The target is a cyclic nucleotide-binding domain-containing protein from Opitutae: MSTTLEDFLHCVPVMTGLDDEAIRFLSNLAKEESYAPGAVIIGEGEPGDRMFFLSAGHVAVVKGQGGPQPMNLARLGPGEFFGEMSLVESVVRSASVVAEDAVTAYTLKGLDFHRLYQHLPMQYGIVMLNLSRDLARRLRALDEKFWHVSH

The starting design is a 94-residue minibinder: SKEELKELKKDVLELLLDVLKEIFMLGFDFKDFLKNVVKELKIRVKKFGNKDFEYLEKLFERYEKEIEDYDGDFKELVKEMIKETKREIKKVEQ

This is the structural model for those sequences.
């Protein structure tokens, strides 16, 4: 299981370029959490502070849960990520995540990333570089949209 | 078109929301980084010069002041900005 989590952490964009030691460090800090069928793991509108890696069970990604027209946007299973930062795949923003069956997940929090800084400060610098590069890319895409609407 | 302006307003706010969520997740003091992000968005909204976007310029000016003047827990500031930015996105969707 830790090998599978490490493999997915290598694919997370903010972690691009982290070495195996840094990835193992983060993987070993992850906490196991369990959820009963039907549990709301992430509520729509709540600020999140963690990423979830599914090790067992399935979740539904639901927009508008509890509203007049709820919409199932995705179903995720073992080996997949979800959280406030949809770092691997960001198809839907501000959705609820609901357990469809018994779910086991590993979680990483902001405190865990702070521990990376304390332990491997050069590797944390790579995280900061990745954030800056992502921002620059997003701003360029936004500039193109402004231009398109203006012309 | 009105649909294009609506989508563009969402794109601006959603970019900020994504950055706020990333900063909140990472938990380190990104005050200067966040201030620069808000500044860059404000500049673009101002340069666009569309009257329908003036409220976004004012919102980002207020955010800049709040970030500059805040003397409490930075994570709580980001949490409140996430809540407000989500509300603003909902208003655009209506």
């Amino acid at each position: 299981m830790s090998t599978t989590l490490e493999d997915f952490l290598h694919c997370v964009p903010v972690m691009t370029g982290l070495d195996d030691e840094a990835i193992r460090f983060l993987s070993n800090l992850a906490k196991e959490e369990s959820y009963a069928p039907g549990a709301v793991i992430i509520g729509e509108g709540e600020p999140g502070d963690r990423m979830f890696f599914l090790s067992a069970g399935h979740v539904a990604v639901v927009k508008g849960q509890g509203g007049p027209q709820p919409m199932n946007l995705a179903r995720l299973g073992p080996g997949e990520f979800f959280g406030e930062m949809s770092l691997v795949e960001s198809v839907v923003r501000s959705a609820s995540v609901v357990a469809e069956d018994a779910v086991t997940a590993y979680t990483l929090k902001g405190l865990d990333f702070h521990r990376l800084y304390q332990h491997l400060p050069m590797q944390y610098g790579i995280v900061m570089l990745n954030l800056s590069r992502d921002l620059a890319r997003r701003l360029r895409a936004l500039d193109e949209k402004f231009w398109h609407v203006s012309h | 078109s009105k649909e294009e302006l609506k989508e563009l307003k969402k794109d601006v706010l959603e970019l900020l929301l994504d950055v706020l969520k990333e900063i909140f997740m990472l938990g380190f003091d990104f005050k200067d980084f966040l201030k620069n992000v808000v500044k860059e968005l404000k500049i673009r909204v101002k340069k666009f010069g569309n009257k329908d976007f003036e409220y976004l310029e004012k919102l980002f000016e207020r955010y800049e002041k709040e970030i500059e003047d805040y003397d409490g827990d930075f994570k709580e500031l980001v949490k409140e900005m996430i809540k407000e930015t989500k509300r603003e996105i909902k208003k655009v969707e209506q």

The site on the target is largely helical. It runs from Phe113 and His114 through a nonpolar stretch that includes Leu131, Leu135, Leu139, Leu142 and Phe146, bordered by charged Arg138, Asp143 and Lys145. Nearby target loops contribute Pro47, Glu84 to Ser86, and Arg93. The binder meets this surface mainly with its first two helices and the loop between them. Every structure and binding effect described here is a computer prediction, not a measurement.

Trial 1 makes two swaps in helix 1, Met25 to Phe and Leu26 to Tyr. The methionine touches target Arg50, Met51 and Met85, and the leucine touches Phe113, Val127 and Leu131. The variant shows improved predicted binding and becomes the current lead. Phe25 reaches target Lys109 and Phe113, while Tyr26 adds Val14 and Met51 to the leucine's partners and hydrogen-bonds to Glu84 and, through a backbone contact, Tyr124. The rings probably fill this partly nonpolar region better, though their contributions cannot be separated.

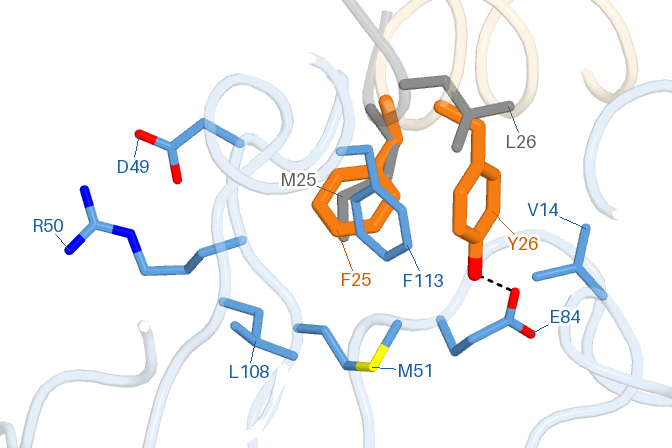
Met25 to Phe and Leu26 to Tyr near target Met51, Glu84 and Phe113, with old side chains gray, new ones orange and target residues blue. Only one of the repeated predictions is pictured each time, with dashes for its possible hydrogen bonds; a bond that most other predictions lack is treated as absent in the text.

Trial 2 swaps Asp18 to Glu and Leu41 to Glu. Asp18 forms salt bridges with target Arg93 and Arg138, while Leu41, in helix 2, only grazes Leu139 and Leu142. The modelled interface binds worse, and the swaps are dropped. Glu18 keeps the salt bridges, so the cost may come from placing the charge of Glu41 beside the target's leucines.

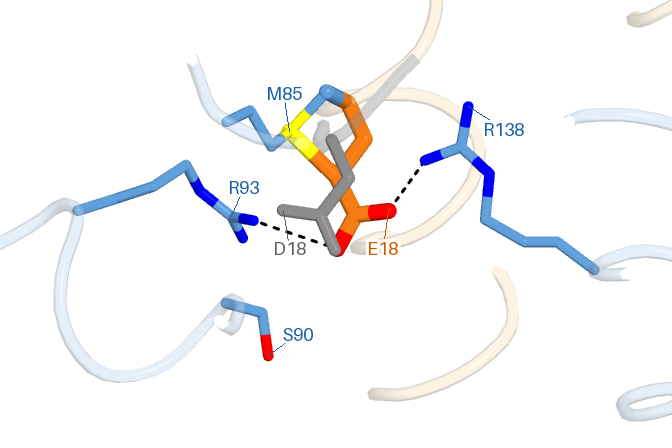
Asp18 to Glu, with target Arg93 and Arg138.

Trial 3 swaps Phe25 to Trp and Arg44 to Gln. Phe25 lies against target Asp49, Arg50, Met51, Lys109 and Phe113. Arg44, in helix 2, rests on Leu139 and Phe146 and pairs with Asp143. Predicted affinity decreases relative to the current lead. Trp25 keeps most of its partners, but neighboring Tyr26 loses packing against target Val14 and Glu84, and Gln44 cannot form the salt bridge. Either crowding or the missing charge could be responsible.

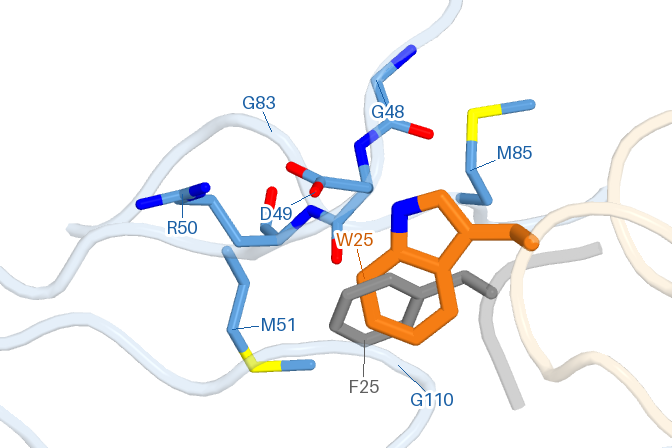
Phe25 to Trp, with target Asp49, Arg50, Met51 and Gly110.

Trial 4 swaps Glu22 to Met and Arg44 to Tyr. Glu22 touches target Ser86 and Leu131 and pairs with Arg138, but sits close to the like charge of Asp134. Arg44 again gives up its place beside Asp143. Computed affinity falls sharply. Met22 lies on target Leu87 and Leu131, and Tyr44 hydrogen-bonds to the backbone of Leu142 and Asp143. Neither retains a salt bridge, and Tyr44 also leaves Leu139 and Phe146, which may add to the cost.

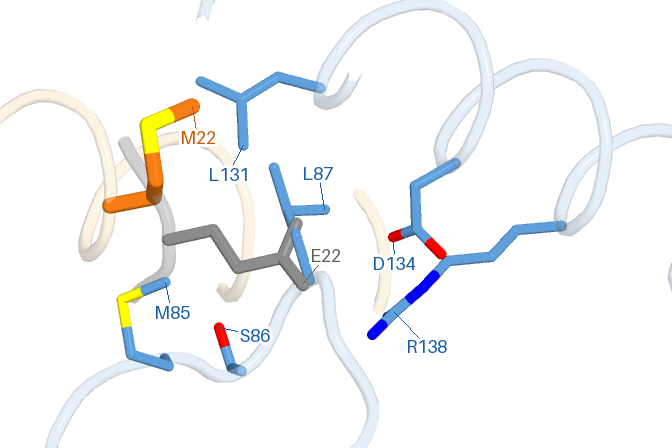
Glu22 to Met, with target Leu87, Leu131, Asp134 and Arg138.

Trial 5 swaps Asp18 to Ser and Lys86 to Ala. Asp18 pairs with target Arg93 and Arg138, and the binder's Lys86, in helix 4, hydrogen-bonds to the backbone of target Gly45. The swaps seem to leave predicted affinity intact, and the current lead stands. Ser18 hydrogen-bonds to Arg138, while Ala86 has no lasting partner. A small polar group can apparently stand in for the charge at position 18.

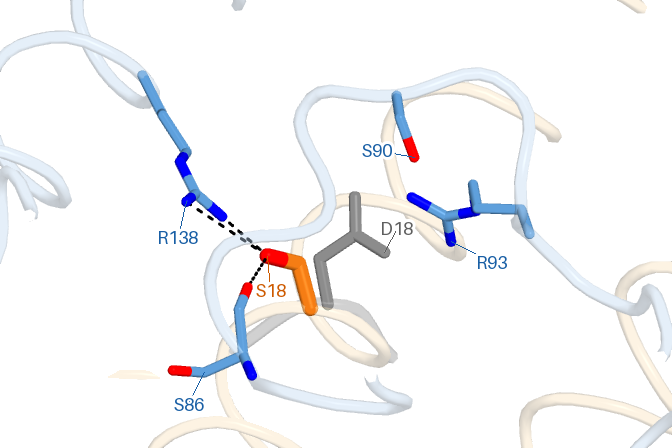
Asp18 to Ser, with target Arg93 and Arg138.

Trial 6 swaps Leu15 to Gln and Asp18 to Pro, both in helix 1. Leu15 sits against target Arg138, Leu139 and Leu142, next to the salt bridges of Asp18. The predicted effect on affinity is strongly detrimental. Gln15 loses Leu139, Pro18 merely rests against the arginines, and the binder's Glu22 no longer pairs with Arg138. A polar amide suits a leucine surface poorly, and proline tends to distort a helix, so both swaps are suspect.

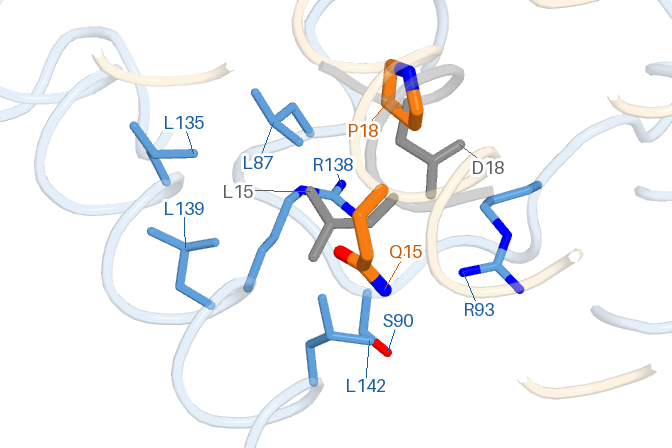
Leu15 to Gln and Asp18 to Pro, with target Arg93, Arg138, Leu139 and Leu142.

Trial 7 swaps Glu4 to Asp and Glu40 to Trp. Glu4, near the start of helix 1, touches target Val149, and Glu40, in helix 2, touches Leu139. The variant shows essentially unchanged predicted binding and is not kept. Asp4 stays on Val149, and Trp40 covers Leu135 as well as Leu139. Small losses elsewhere, including that of the binder's Phe30 on target Leu131, may offset the added surface.

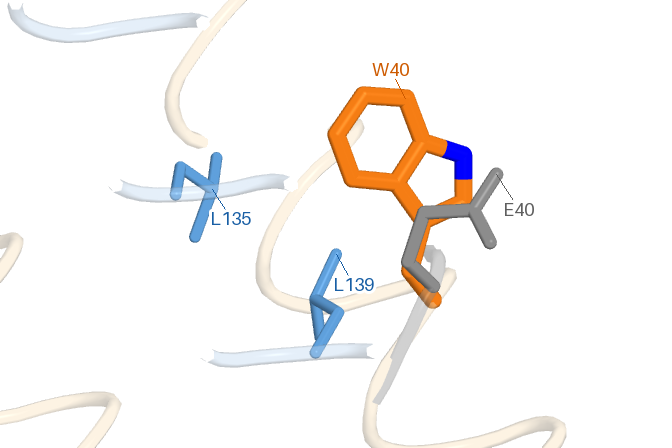
Glu40 to Trp, with target Leu135 and Leu139.

Trial 8 swaps Glu22 to Met and Tyr26 to Phe. Glu22 pairs with target Arg138, while Tyr26 contacts Phe113 and Leu131, among others, and hydrogen-bonds to Glu84. The modelled interface binds much as before, so the current lead remains. Met22 touches Leu131, and Phe26 lies among Met85, Phe113, Met128 and Leu131. The tyrosine hydroxyl appears dispensable. Since Met22 is tolerated here, the large loss in trial 4 points toward Tyr44.

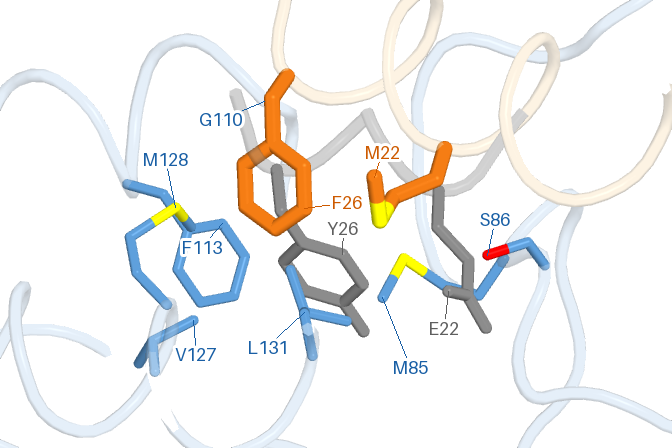
Tyr26 to Phe and Glu22 to Met, with target Met85, Phe113, Met128 and Leu131.

Trial 9 swaps Leu8 to Phe and Phe33 to Ile. Leu8, in helix 1, meets target Lys145, Phe146 and Val149, and Phe33, in helix 2, covers Leu131, Ser132 and Leu135. Predicted affinity decreases greatly. Phe8 keeps the old partners and adds Leu142, whereas Ile33 only brushes Met128 and Leu135. The shorter side chain probably leaves the target's leucines poorly covered, although the bulk of Phe8 may also matter.

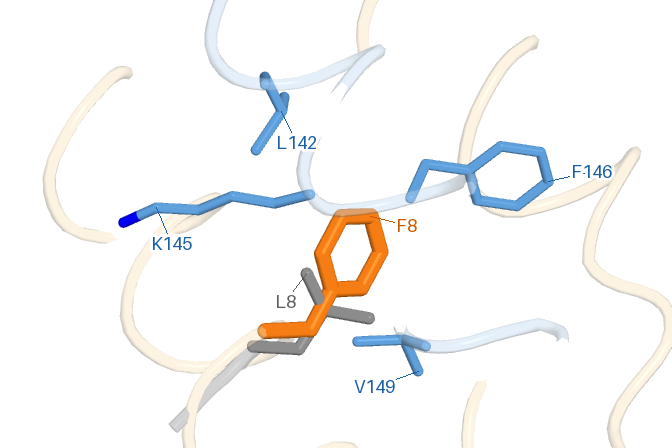
Leu8 to Phe, with target Leu142, Lys145, Phe146 and Val149.

Trial 10 swaps Phe24 to Ser and Phe25 to Asn. Phe24 rests on target Pro47, and Phe25 lies between Met51, Phe113 and their neighbors. Computed affinity falls below that of the current lead. Ser24 finds no stable partner, and Asn25 makes hydrogen bonds to the backbone of target Gly48 and Gly110. These bonds seem a poor exchange for the nonpolar surface the rings bury.

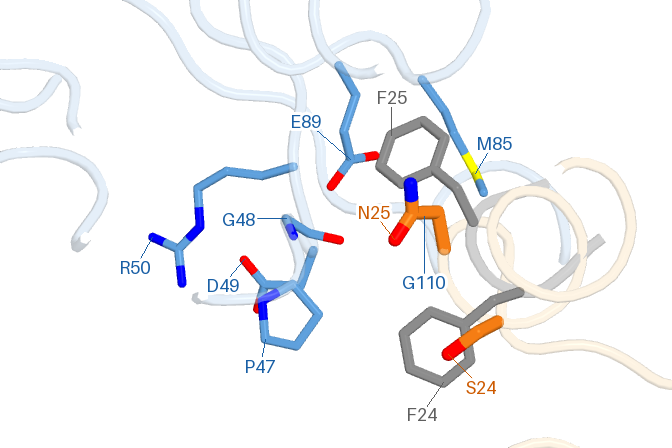
Phe25 to Asn and Phe24 to Ser, with target Pro47, Gly48 and Gly110.

Trial 11 swaps Leu8 to Lys and Asp18 to Leu. Leu8 touches target Lys145, Phe146 and Val149, and Asp18 pairs with Arg93 and Arg138. The swaps seem to diminish predicted affinity severely. The binder can no longer be placed reliably, so any explanation rests on chemistry alone. Lys8 would bring a positive charge to a mostly nonpolar patch beside Lys145, and Leu18 would offer the arginines no polar partner.

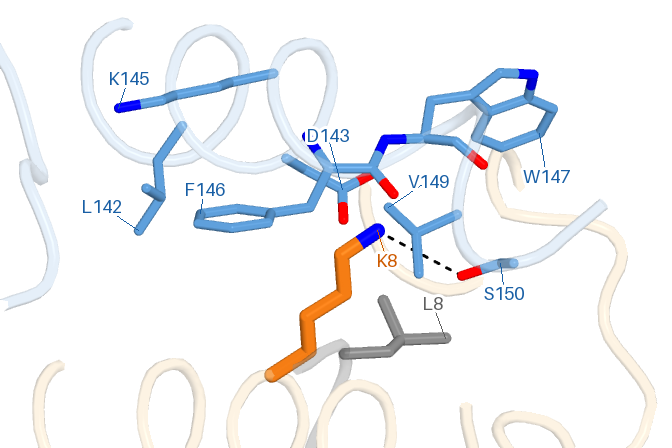
Leu8 to Lys, with target Lys145, Phe146 and Val149.

Trial 12 swaps Lys21 to Glu and Tyr26 to Phe. Lys21, in helix 1, touches target Met85, and Tyr26 combines ring packing with its hydrogen bond to Glu84. Little effect on affinity is expected, and neither swap is kept. Glu21 forms a salt bridge with target Arg93, and Phe26 holds on to Phe113, Val127 and Leu131. Again the ring seems sufficient at position 26, and the added charge pair brings no evident net gain.

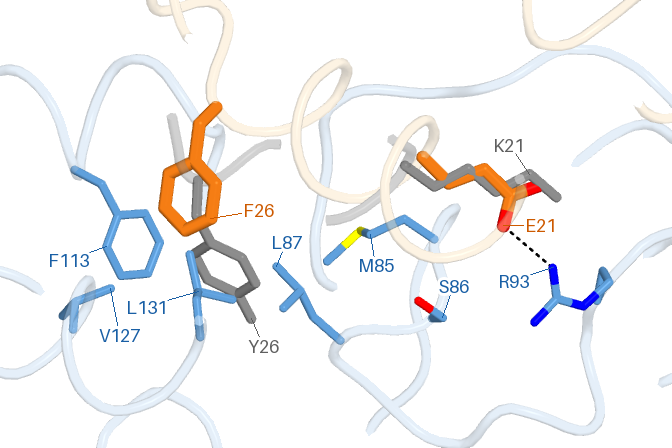
Tyr26 to Phe and Lys21 to Glu, with target Arg93, Phe113, Val127 and Leu131.

Trial 13 swaps Leu15 to Tyr and Lys86 to Arg. Leu15 contacts target Arg138, Leu139 and Leu142, and the binder's Lys86 bonds to the backbone of target Gly45. The variant shows about the same predicted binding, leaving the current lead in place. Arg86 preserves that bond, and Tyr15 keeps the leucine's partners while hydrogen-bonding to the backbone of Leu135. Position 15 apparently has room for a ring, though the binder's Phe33 loses touch with target Leu131.

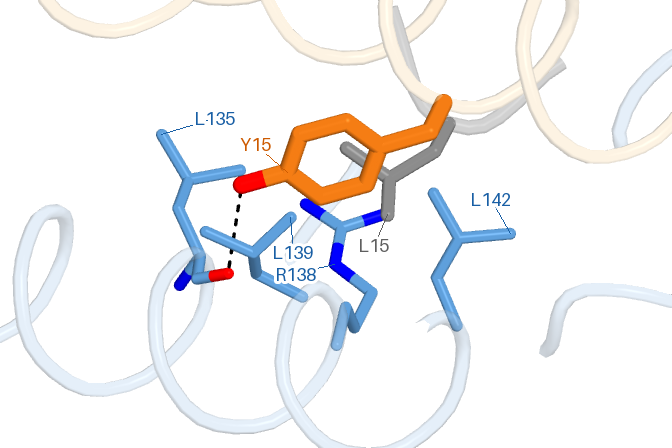
Leu15 to Tyr, with target Leu135, Arg138, Leu139 and Leu142.

Trial 14 swaps Asp11 to Tyr and Asp18 to Asn. Along helix 1, Asp11 pairs with target Lys145, and Asp18 with Arg93 and Arg138. The modelled interface binds no differently to speak of, and the swaps are set aside. Tyr11 lies against Leu142 and Lys145, while Asn18 only skims Glu89, Ser90 and Arg138. Either these salt bridges contribute little, or the new ring makes up for them.

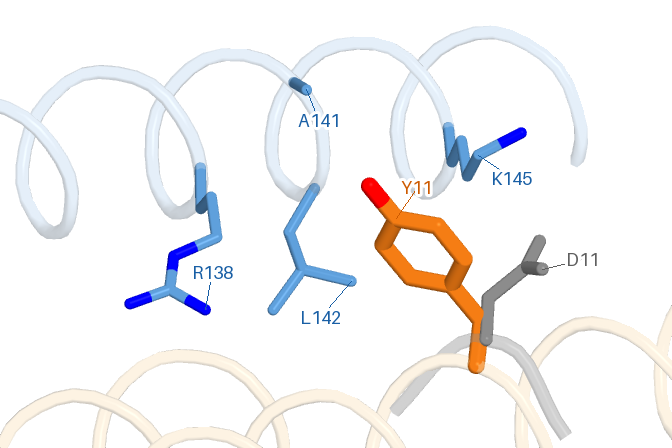
Asp11 to Tyr, with target Leu142 and Lys145.

Trial 15 swaps Leu8 to Thr and Phe24 to Tyr. Leu8 touches target Lys145, Phe146 and Val149, and Phe24 touches Pro47. Predicted affinity is roughly maintained, so the current lead is unchanged. Tyr24 keeps a ring on the proline. Thr8 loses Val149, but the binder's Leu5 now touches it, which may be why a smaller, uncharged side chain is tolerated.

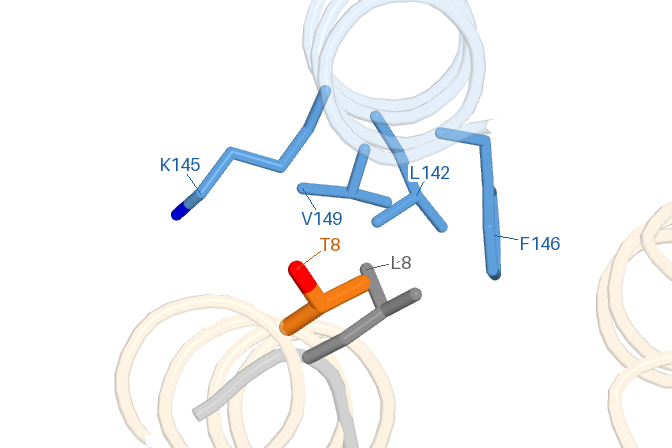
Leu8 to Thr, with target Lys145, Phe146 and Val149.

Trial 16 swaps Leu15 to Phe and Glu22 to Asp. Leu15 lies on target Arg138, Leu139 and Leu142, and Glu22 pairs with Arg138 while sitting near Asp134. Computed affinity rises greatly, and this variant becomes the current lead. Phe15 extends its packing to Leu135. Asp22 keeps the salt bridge, hydrogen-bonds to the side chain and backbone of target Ser86, and is no longer close to Asp134. The binder's Phe25 also gains target Met85 and Leu108, although Tyr26 releases Glu84. Fuller packing and a better-placed charge are both plausible causes. Since Tyr15 gave no net gain, a ring at position 15 is not enough to explain the result.

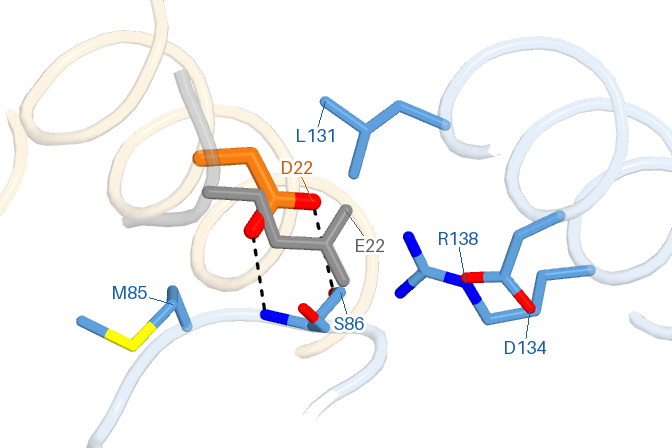
Glu22 to Asp, with target Ser86, Asp134 and Arg138.

Trial 17 swaps Glu4 to Gln and Phe28 to Ser. Glu4 has only slight contact with target His148 and Val149, and Phe28, in the loop after helix 1, rests on His114. The swaps seem to diminish predicted affinity greatly and are discarded. Gln4 touches Val149, but Ser28 has no steady partner, and the binder's Asp22 loses its hydrogen bonds to target Ser86. The ring at position 28 may help seat this whole end of helix 1.

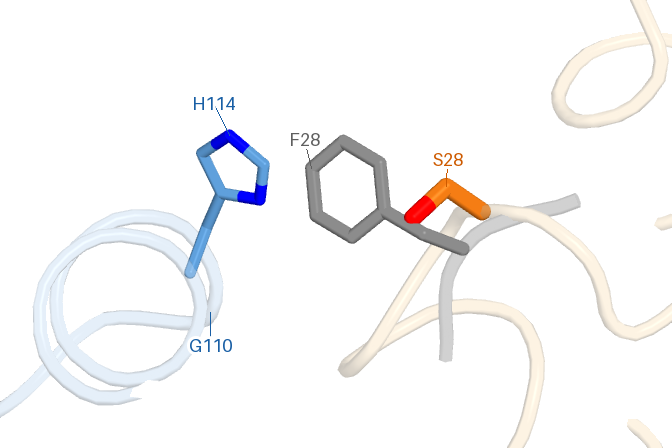
Phe28 to Ser, with target Gly110 and His114.

The best design overall comes from trial 16 and carries Leu15 to Phe, Glu22 to Asp, Met25 to Phe and Leu26 to Tyr. It is predicted to bind far better than the starting design, with a confidently modelled interface.

Its sequence is: SKEELKELKKDVLEFLLDVLKDIFFYGFDFKDFLKNVVKELKIRVKKFGNKDFEYLEKLFERYEKEIEDYDGDFKELVKEMIKETKREIKKVEQ

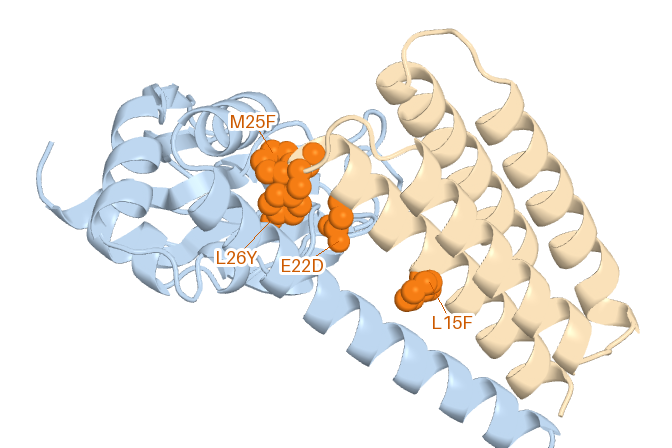
The final complex, with the target pale blue, the binder pale orange and side chains that differ from the start as orange spheres.

The predictions favor a binder that lays aromatic rings along the target's nonpolar surface, although paired swaps leave each position's share uncertain. Helix 1 carries much of the interface, with Phe15 against target Leu135, Leu139 and Leu142, Phe25 against Met51 and Phe113, and Tyr or Phe at 26 against Phe113 and Leu131. Rings are also favored at 24 on target Pro47, at 28 on His114 and at 33 on Leu135. Position 8 accepts Leu or Thr beside target Phe146.

Among polar contacts, the predictions favor Asp22, which links target Ser86 and Arg138, and Arg44, which pairs with Asp143 while lying on Leu139 and Phe146. Position 18 accepts Asp, Ser or Asn, and the binder's positions 11, 21, 40 and 86 appear forgiving. The swaps to avoid, on the evidence of the variants containing them, are small or polar replacements for the rings at 24, 25, 28 and 33, Trp at 25, Gln at 15, Lys or Phe at 8, Pro or Leu at 18, Glu at 41, and Gln or Tyr in place of Arg44.